Target, a phytanoyl-CoA dioxygenase from Campylobacter (possibly one domain of it): MRKIRELLAKSLFRLASTDYQTQYIDNSTIYEYVVPEDLIEEVANFCREAQLDCFKNNFSERELEFANILRNKILNLPNGDIYGTNIWAELKIDAEKFLNILGYQIKDFDYSTIDNIDRNELGK

Starting antibody Fv: VH: EVTLKESGPALVKPTQTLTLTCTFSGFSLDDRGVILGWIRQPPGKALEWLANIFHGGLKKYNPSLKNRLTISKDTSKNQVVLTMTNMDPVDTATYYCARIYGLIMDVWGQGTMVTVSS VL: DIQMTQSPSSLSASVGDRVTITCLASEDVDNYLAWYQQKPGKAPKLLIYAADNLESGVPSRFSGSGSGTDYTLTISSLQPEDFATYYCQQLHKHPLTFGGGTKVEIK

This is the structural model for those sequences.
Amino acid sequence: MRKIRELLAKSLFRLASTDYQTQYIDNSTIYEYVVPEDLIEEVANFCREAQLDCFKNNFSERELEFANILRNKILNLPNGDIYGTNIWAELKIDAEKFLNILGYQIKDFDYSTIDNIDRNELGK
Amino acid sequence: EVTLKESGPALVKPTQTLTLTCTFSGFSLDDRGVILGWIRQPPGKALEWLANIFHGGLKKYNPSLKNRLTISKDTSKNQVVLTMTNMDPVDTATYYCARIYGLIMDVWGQGTMVTVSS
Amino acid sequence: DIQMTQSPSSLSASVGDRVTITCLASEDVDNYLAWYQQKPGKAPKLLIYAADNLESGVPSRFSGSGSGTDYTLTISSLQPEDFATYYCQQLHKHPLTFGGGTKVEIK
């Protein structure tokens, strides 16, 4: 089973990394792309799951507090496209801070593929 | 059965804004991997891609027209709308909507002819 | 932007002829290339996707080949219904771009 800490960290990396987003959002193709809304939903979902009784023992009280704050910020976002706005830039900063608190850095992640995104074979 | 149909004005005056609607059936824009695009073709000339909207709302525009184009969706109505500002006679063309799915532009609407003249 | 140069711009051929149309991309399109047939007053119809895959319902006399920057559409034995304009399109990078077209006319 994949550890909840690693999955949350991966989701935070994808939301924090400018290089990842440049490759898969700004320079996306029709077959290899990331939707900004999915990045924030994925982070919010793992932040919620971190609070569950079956997973919360994998996190410190400080880490759970950050997860709650970040999730609440995401839940209160305005409707519409926020990619490339000041709001998005603030989320990227928050995501990197939380990533670092979990003990990871952006440079620890390989983004040469998007196989960690929920992408299944298209055209099956 | 998947279908797409373009609708909008046949005649537009220079400087006006064109609004085109693509109404589709047989799929949802919320389906993962679905992209809907707009393409135009001036009479006797080649096809030109204008814009795409991805499932989830990511948008891509032809950079030569980016400041003039806006694409949006209304998933509850199965519609995609293209708006093009400051129309000029050189924009006279047949406008198509098309679906991209499975790495291919597989279904096209019949097209709607838009003439820009005074 | 990836420029697609299609040749010839037009050709005349007889029923039964072998027809070859080429498409040159200004940079590698990694086989994300489609071929379309368009008849007057109608929308383009997909023939070939991913460079060499025949779309369902398209006659087997149509085939695609090539890689990198050089791609070819072949009609092995031209039929009366094949007189049309043909376009290539790259789908590797935005903006998506089409070739200039090849008009196939009856001789």

The site combines target loops at S28–V35, G80–D81 and D118–G123 with helical residues at I25–N27 and E37–D38. Binder residues carry HC for heavy chain or LC for light chain, and unprefixed residues are the target's. Numbering runs sequentially along each chain. All structures and outcomes here are computed, and none has been measured in a lab. Each design is made from the running best, initially the starting Fv, and compared with it.

Predicted binding to the target after LC L96F, in CDR-L3, is reduced. A branched aliphatic side chain gives way to a larger, rigid ring. Neither this design nor the start can be placed reliably on the target, so no contact explains the drop.

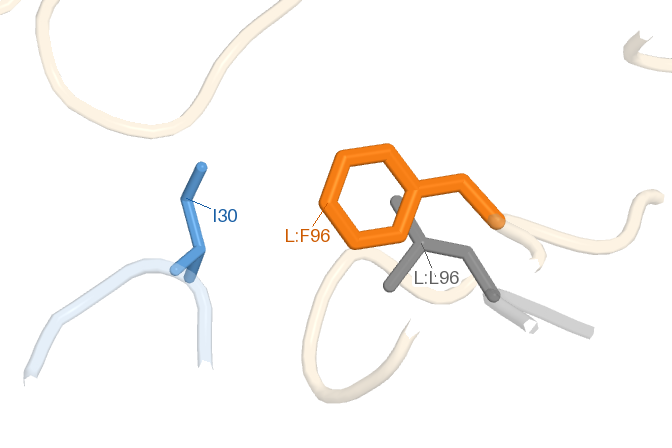
LC L96F near target I30, with the old side chain gray, the new one orange and target residues blue. Here and below, any dashes link polar atoms that lie close in one sampled model; the description keeps to bonds found in a majority of the models.

Carrying HC G33I + LC Y32F, the binder is predicted to bind worse than the running best. CDR-H1 trades a flexible glycine for a β-branched residue, while the CDR-L1 tyrosine loses its hydroxyl but keeps its ring. The pose stays uncertain, and the two effects cannot be separated.

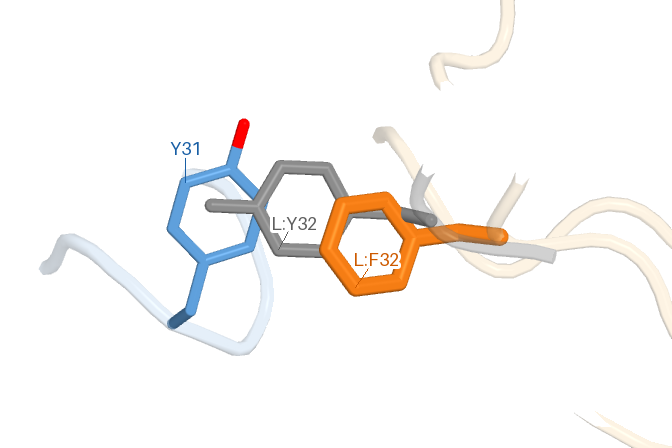
LC Y32F with target Y31.

The likely effect of HC I100A + LC Y32F is that modelled binding gets weaker. The same hydroxyl removal now accompanies a shortened hydrophobic side chain in CDR-H3. Such trimming can leave a cavity, but there is no dependable geometry to show whether it does here.

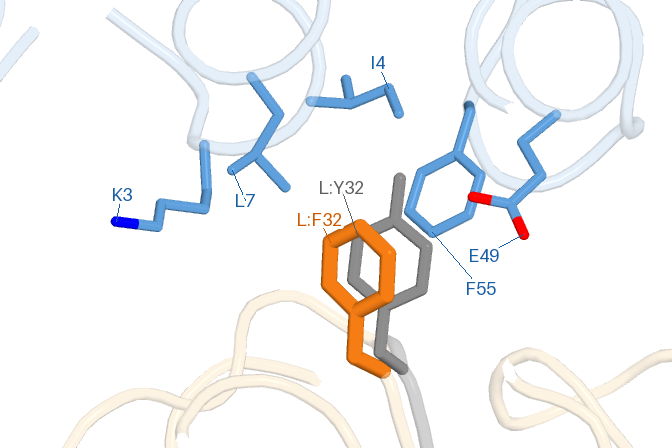
LC Y32F, with the old binder laid onto the new pose beside target K3, I4, L7, E49 and F55.

After HC K60R + LC H92A, computed binding is reduced. Arginine keeps the positive charge in CDR-H2 but spreads it over a broader group, and alanine removes a ring capable of hydrogen bonding from CDR-L3. The placement is too doubtful to say which matters.

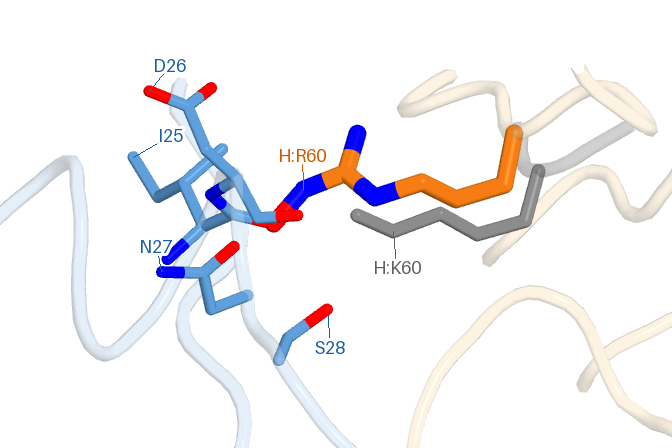
HC K60R with target I25, D26, N27 and S28.

With HC K60N + LC H92F, the binder is expected to bind worse than the running best. The same positions now hold a short neutral amide and a nonpolar ring, giving up lysine's reach and histidine's polar nitrogens. Again there are no trustworthy contacts to compare.

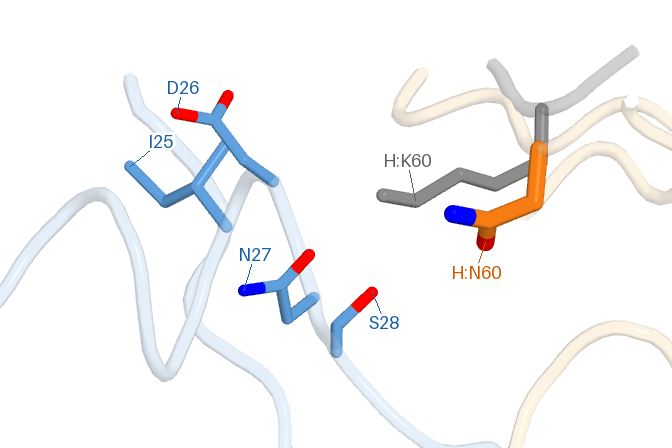
HC K60N with target I25, D26, N27 and S28.

The predicted effect of HC R32N + HC G56F is weaker binding. CDR-H1 loses a positive charge, and CDR-H2 gains a bulky ring where glycine allows unusual backbone angles. Either could be costly, but the unsettled pose leaves the cause open.

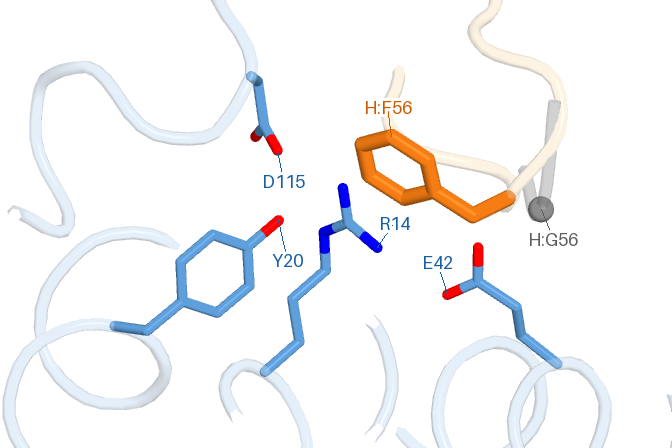
HC G56F, with the old binder laid onto the new pose beside target R14, Y20, E42 and D115.

Modelled binding after HC F54Y + HC K60R is reduced. Both CDR-H2 mutations are conservative, one adding a hydroxyl and the other preserving a charge. Even such swaps alter shape and hydrogen bonding, though no reliable interface emerges to show how.

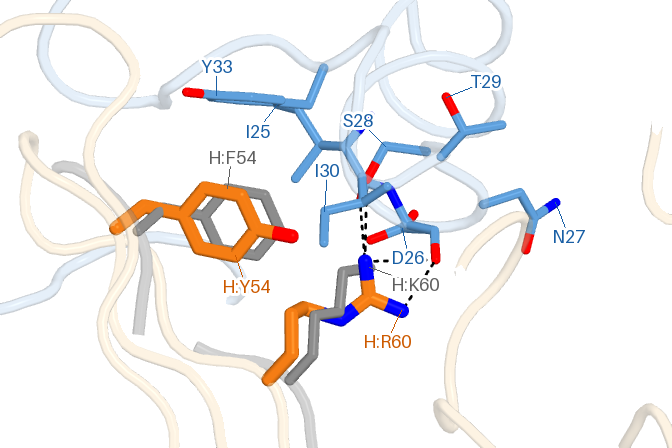
HC K60R and HC F54Y with target I25–I30 and Y33.

Carrying LC Y32F + LC H94S, the binder is computed to bind worse than the running best. CDR-L1 again keeps an aromatic ring, while a CDR-L3 histidine shrinks to a small polar residue. The binding mode remains unresolved, and the starting Fv is still the running best.

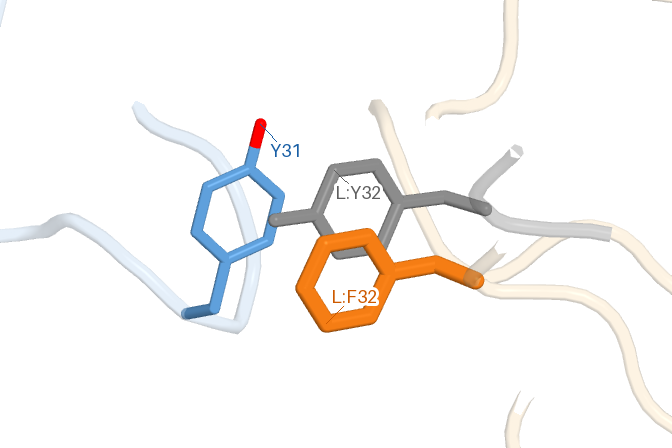
LC Y32F beside target Y31.

The likely effect of LC Y32I is that predicted binding gets stronger. The binder now takes a credible pose, with LC I32 in CDR-L1 resting against target Y31. Because this mutation comes alone, it earns the credit. A compact aliphatic group may fit beside the target's ring better than another aromatic does, which is consistent with the LC Y32F designs, although each of those has a second mutation. LC Y32I is carried forward.

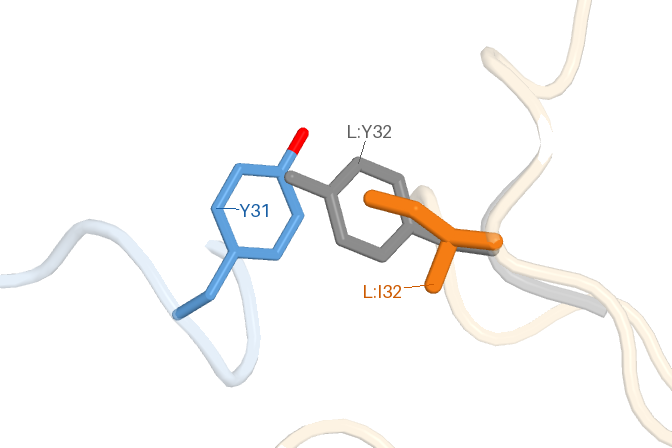
LC Y32I with target Y31.

Predicted binding after HC L58I + HC K60Y, both in CDR-H2, is sharply reduced. In the running best, HC L58 lies against Y33, and HC K60 hydrogen-bonds to S28 and to the backbone of I25 and D26. The variant can no longer be placed with confidence. Lysine's ammonium group suits a cluster of oxygen atoms, and tyrosine probably cannot reproduce that arrangement. This also fits the earlier arginine and asparagine designs, but none isolates HC K60, and the shifted branch at HC 58 may contribute.

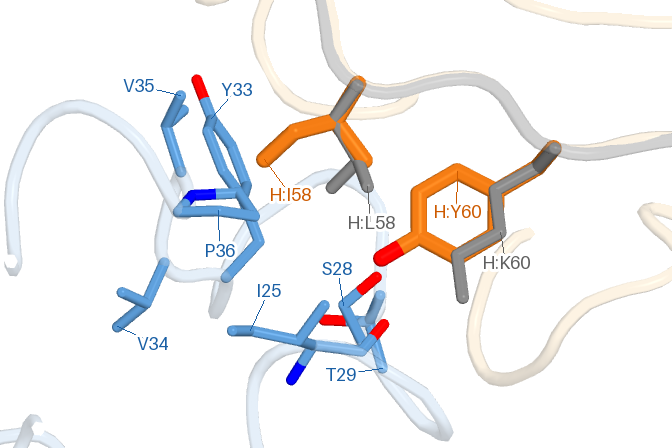
HC K60Y and HC L58I, with the variant laid onto the earlier design's pose near target I25, S28, Y33 and V35.

Carrying HC G57Y + HC I104R, the binder is predicted to bind far better than the running best. Neither original residue has a lasting target contact. HC Y57, in CDR-H2, now lays its broad ring against E37, G80 and D81, while HC R104, in CDR-H3, only grazes G123. Nearby, HC H55 and HC L58 gain contact with V35, and HC H55 moves its hydrogen bond from Y33 to D38. HC F54 and HC I100 lose their packing against I30. The surface covered by tyrosine is the more plausible source of the gain, although the pair is not separated. Both mutations are carried forward.

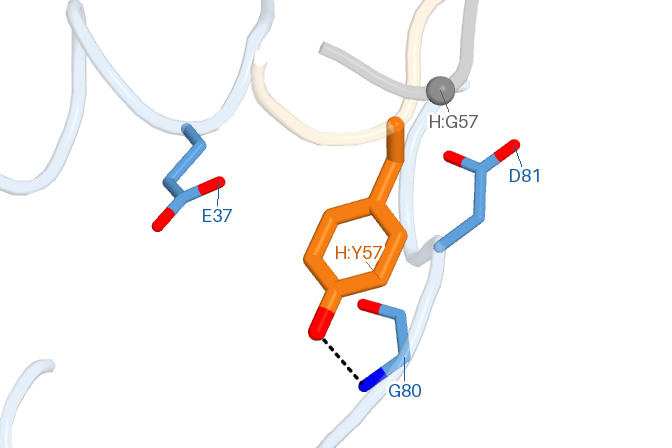
HC G57Y with target E37, G80 and D81.

The expected effect of HC H55R + LC D30N is stronger binding. In CDR-H2, HC H55 contacts Y33 and V35 and hydrogen-bonds to D38. Arginine gives up Y33, keeps V35 and forms salt bridges with D38 and D118, as its length and charge allow. In CDR-L1, LC D30 loses its salt bridge to R119, and the asparagine merely brushes Y31. The new charge pairs may outweigh the lost one, but only the combined effect is known. Both mutations join the running best.

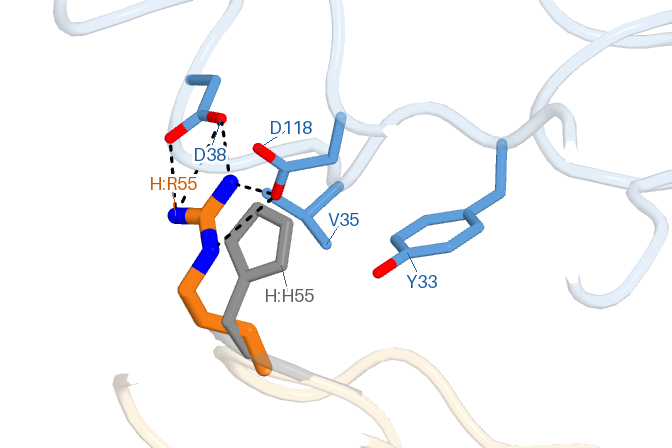
HC H55R with target Y33, V35, D38 and D118.

Computed binding after HC Y57V + HC I100M is greatly reduced. Valine touches V35 and E37, but the backbone hydrogen bond to E37 and the contacts with G80 and D81 are gone. In CDR-H3, HC I100 only skims I30 and N120, and methionine only skims I30. HC F54 and HC L103 gain packing against I30 without making up the loss. As with glycine, a small residue at HC 57 appears unable to reach the G80–D81 loop, though methionine may share the blame.

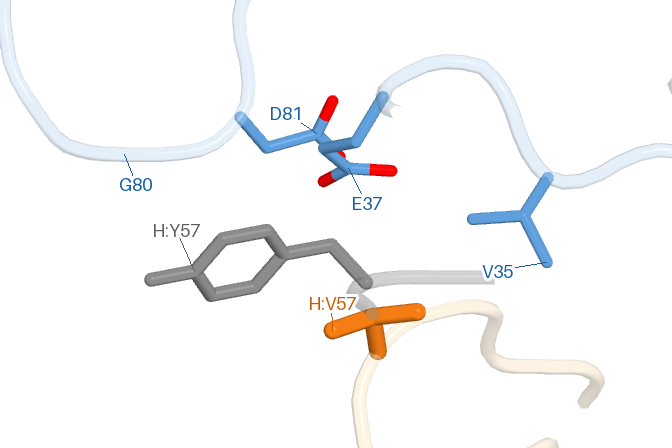
HC Y57V with target V35, E37, G80 and D81.

With HC G33V + LC L96V, the binder is modelled to bind worse than the running best. In CDR-H1, glycine's faint contacts with Y33, R119 and N120 give way to valine sitting against L122. HC R32 gains a backbone hydrogen bond to Y33, but both it and HC R55 lose their salt bridges to D118. In CDR-L3, shortening LC L96 removes its contact with I30. Added bulk at HC 33 may displace the arginines, and leucine may be the best-fitting size at LC 96. The earlier designs with HC G33I and LC L96F are compatible with both readings.

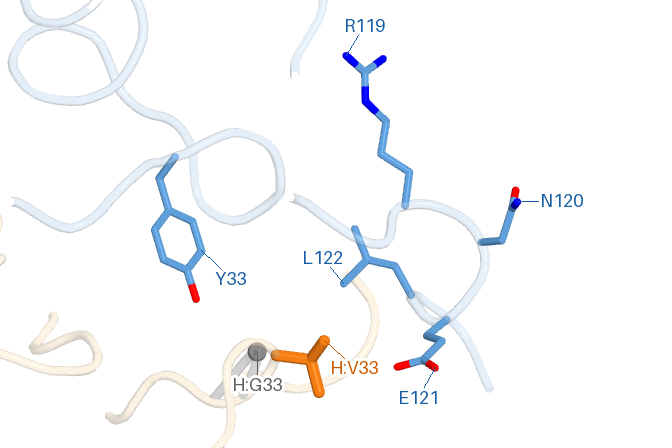
HC G33V with target Y33 and R119–L122.

The likely effect of HC R32G + LC A50V is that predicted binding gets much weaker. HC R32, in CDR-H1, lies along D118 and forms a salt bridge with it, and glycine does neither. In CDR-L2, valine loses alanine's light touch on L122, while HC L103 shifts its packing from L122 to I30. A looser hold on the D118–G123 loop is a reasonable explanation and agrees with the HC R32N design, although neither tests the arginine alone.

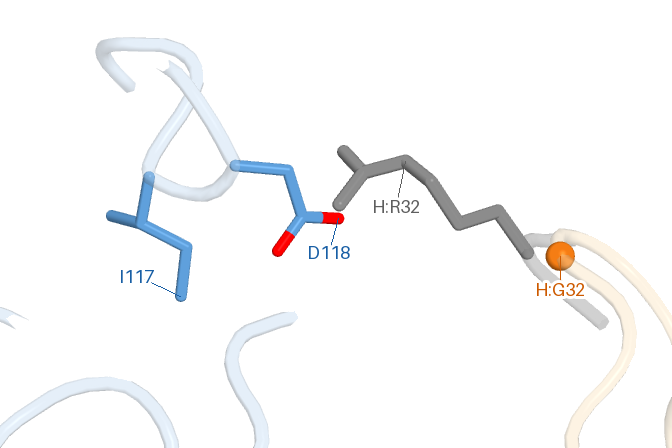
HC R32G with target I117 and D118.

The best design of the series carries LC Y32I + HC G57Y + HC I104R + HC H55R + LC D30N. It ranks far above the start, with a moderately confident predicted interface.

Its sequence: VH: EVTLKESGPALVKPTQTLTLTCTFSGFSLDDRGVILGWIRQPPGKALEWLANIFRGYLKKYNPSLKNRLTISKDTSKNQVVLTMTNMDPVDTATYYCARIYGLRMDVWGQGTMVTVSS VL: DIQMTQSPSSLSASVGDRVTITCLASEDVNNILAWYQQKPGKAPKLLIYAADNLESGVPSRFSGSGSGTDYTLTISSLQPEDFATYYCQQLHKHPLTFGGGTKVEIK

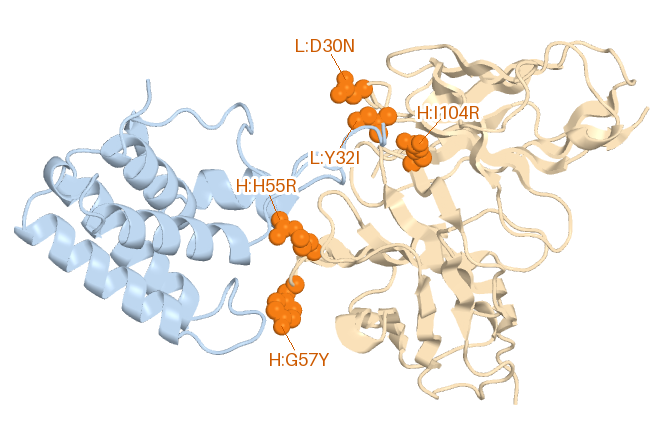
The whole final complex, with the target pale blue, the binder pale orange and side chains that differ from the start as orange spheres.

Against this target, the predictions favor long, positive side chains facing the acidic residues: HC R55 for D38 and D118, and HC R32 for D118. They also favor a large aromatic at HC 57 to cover E37, G80 and D81, and lysine at HC 60 for the oxygens of I25, D26 and S28. Beside Y31, they favor aliphatic isoleucine at LC 32, the only gain traced to a single mutation.

The hydrophobic part of the modelled interface has HC F54 on Y33, HC L58 on Y33 and V35, and HC I35, LC L91 and LC L96 around I30. HC L103 spans Y31 and L122, with LC Y49 also meeting L122. Hydrogen bonds link LC H92 to Y31, LC H94 to the S28 backbone, and the HC G102 backbone to N120.

The predictions disfavor phenylalanine at LC 96. On the less direct evidence of paired mutations, they also disfavor shortening that leucine, replacing HC K60 or HC R32, shrinking HC Y57, and putting a branched side chain in place of HC G33.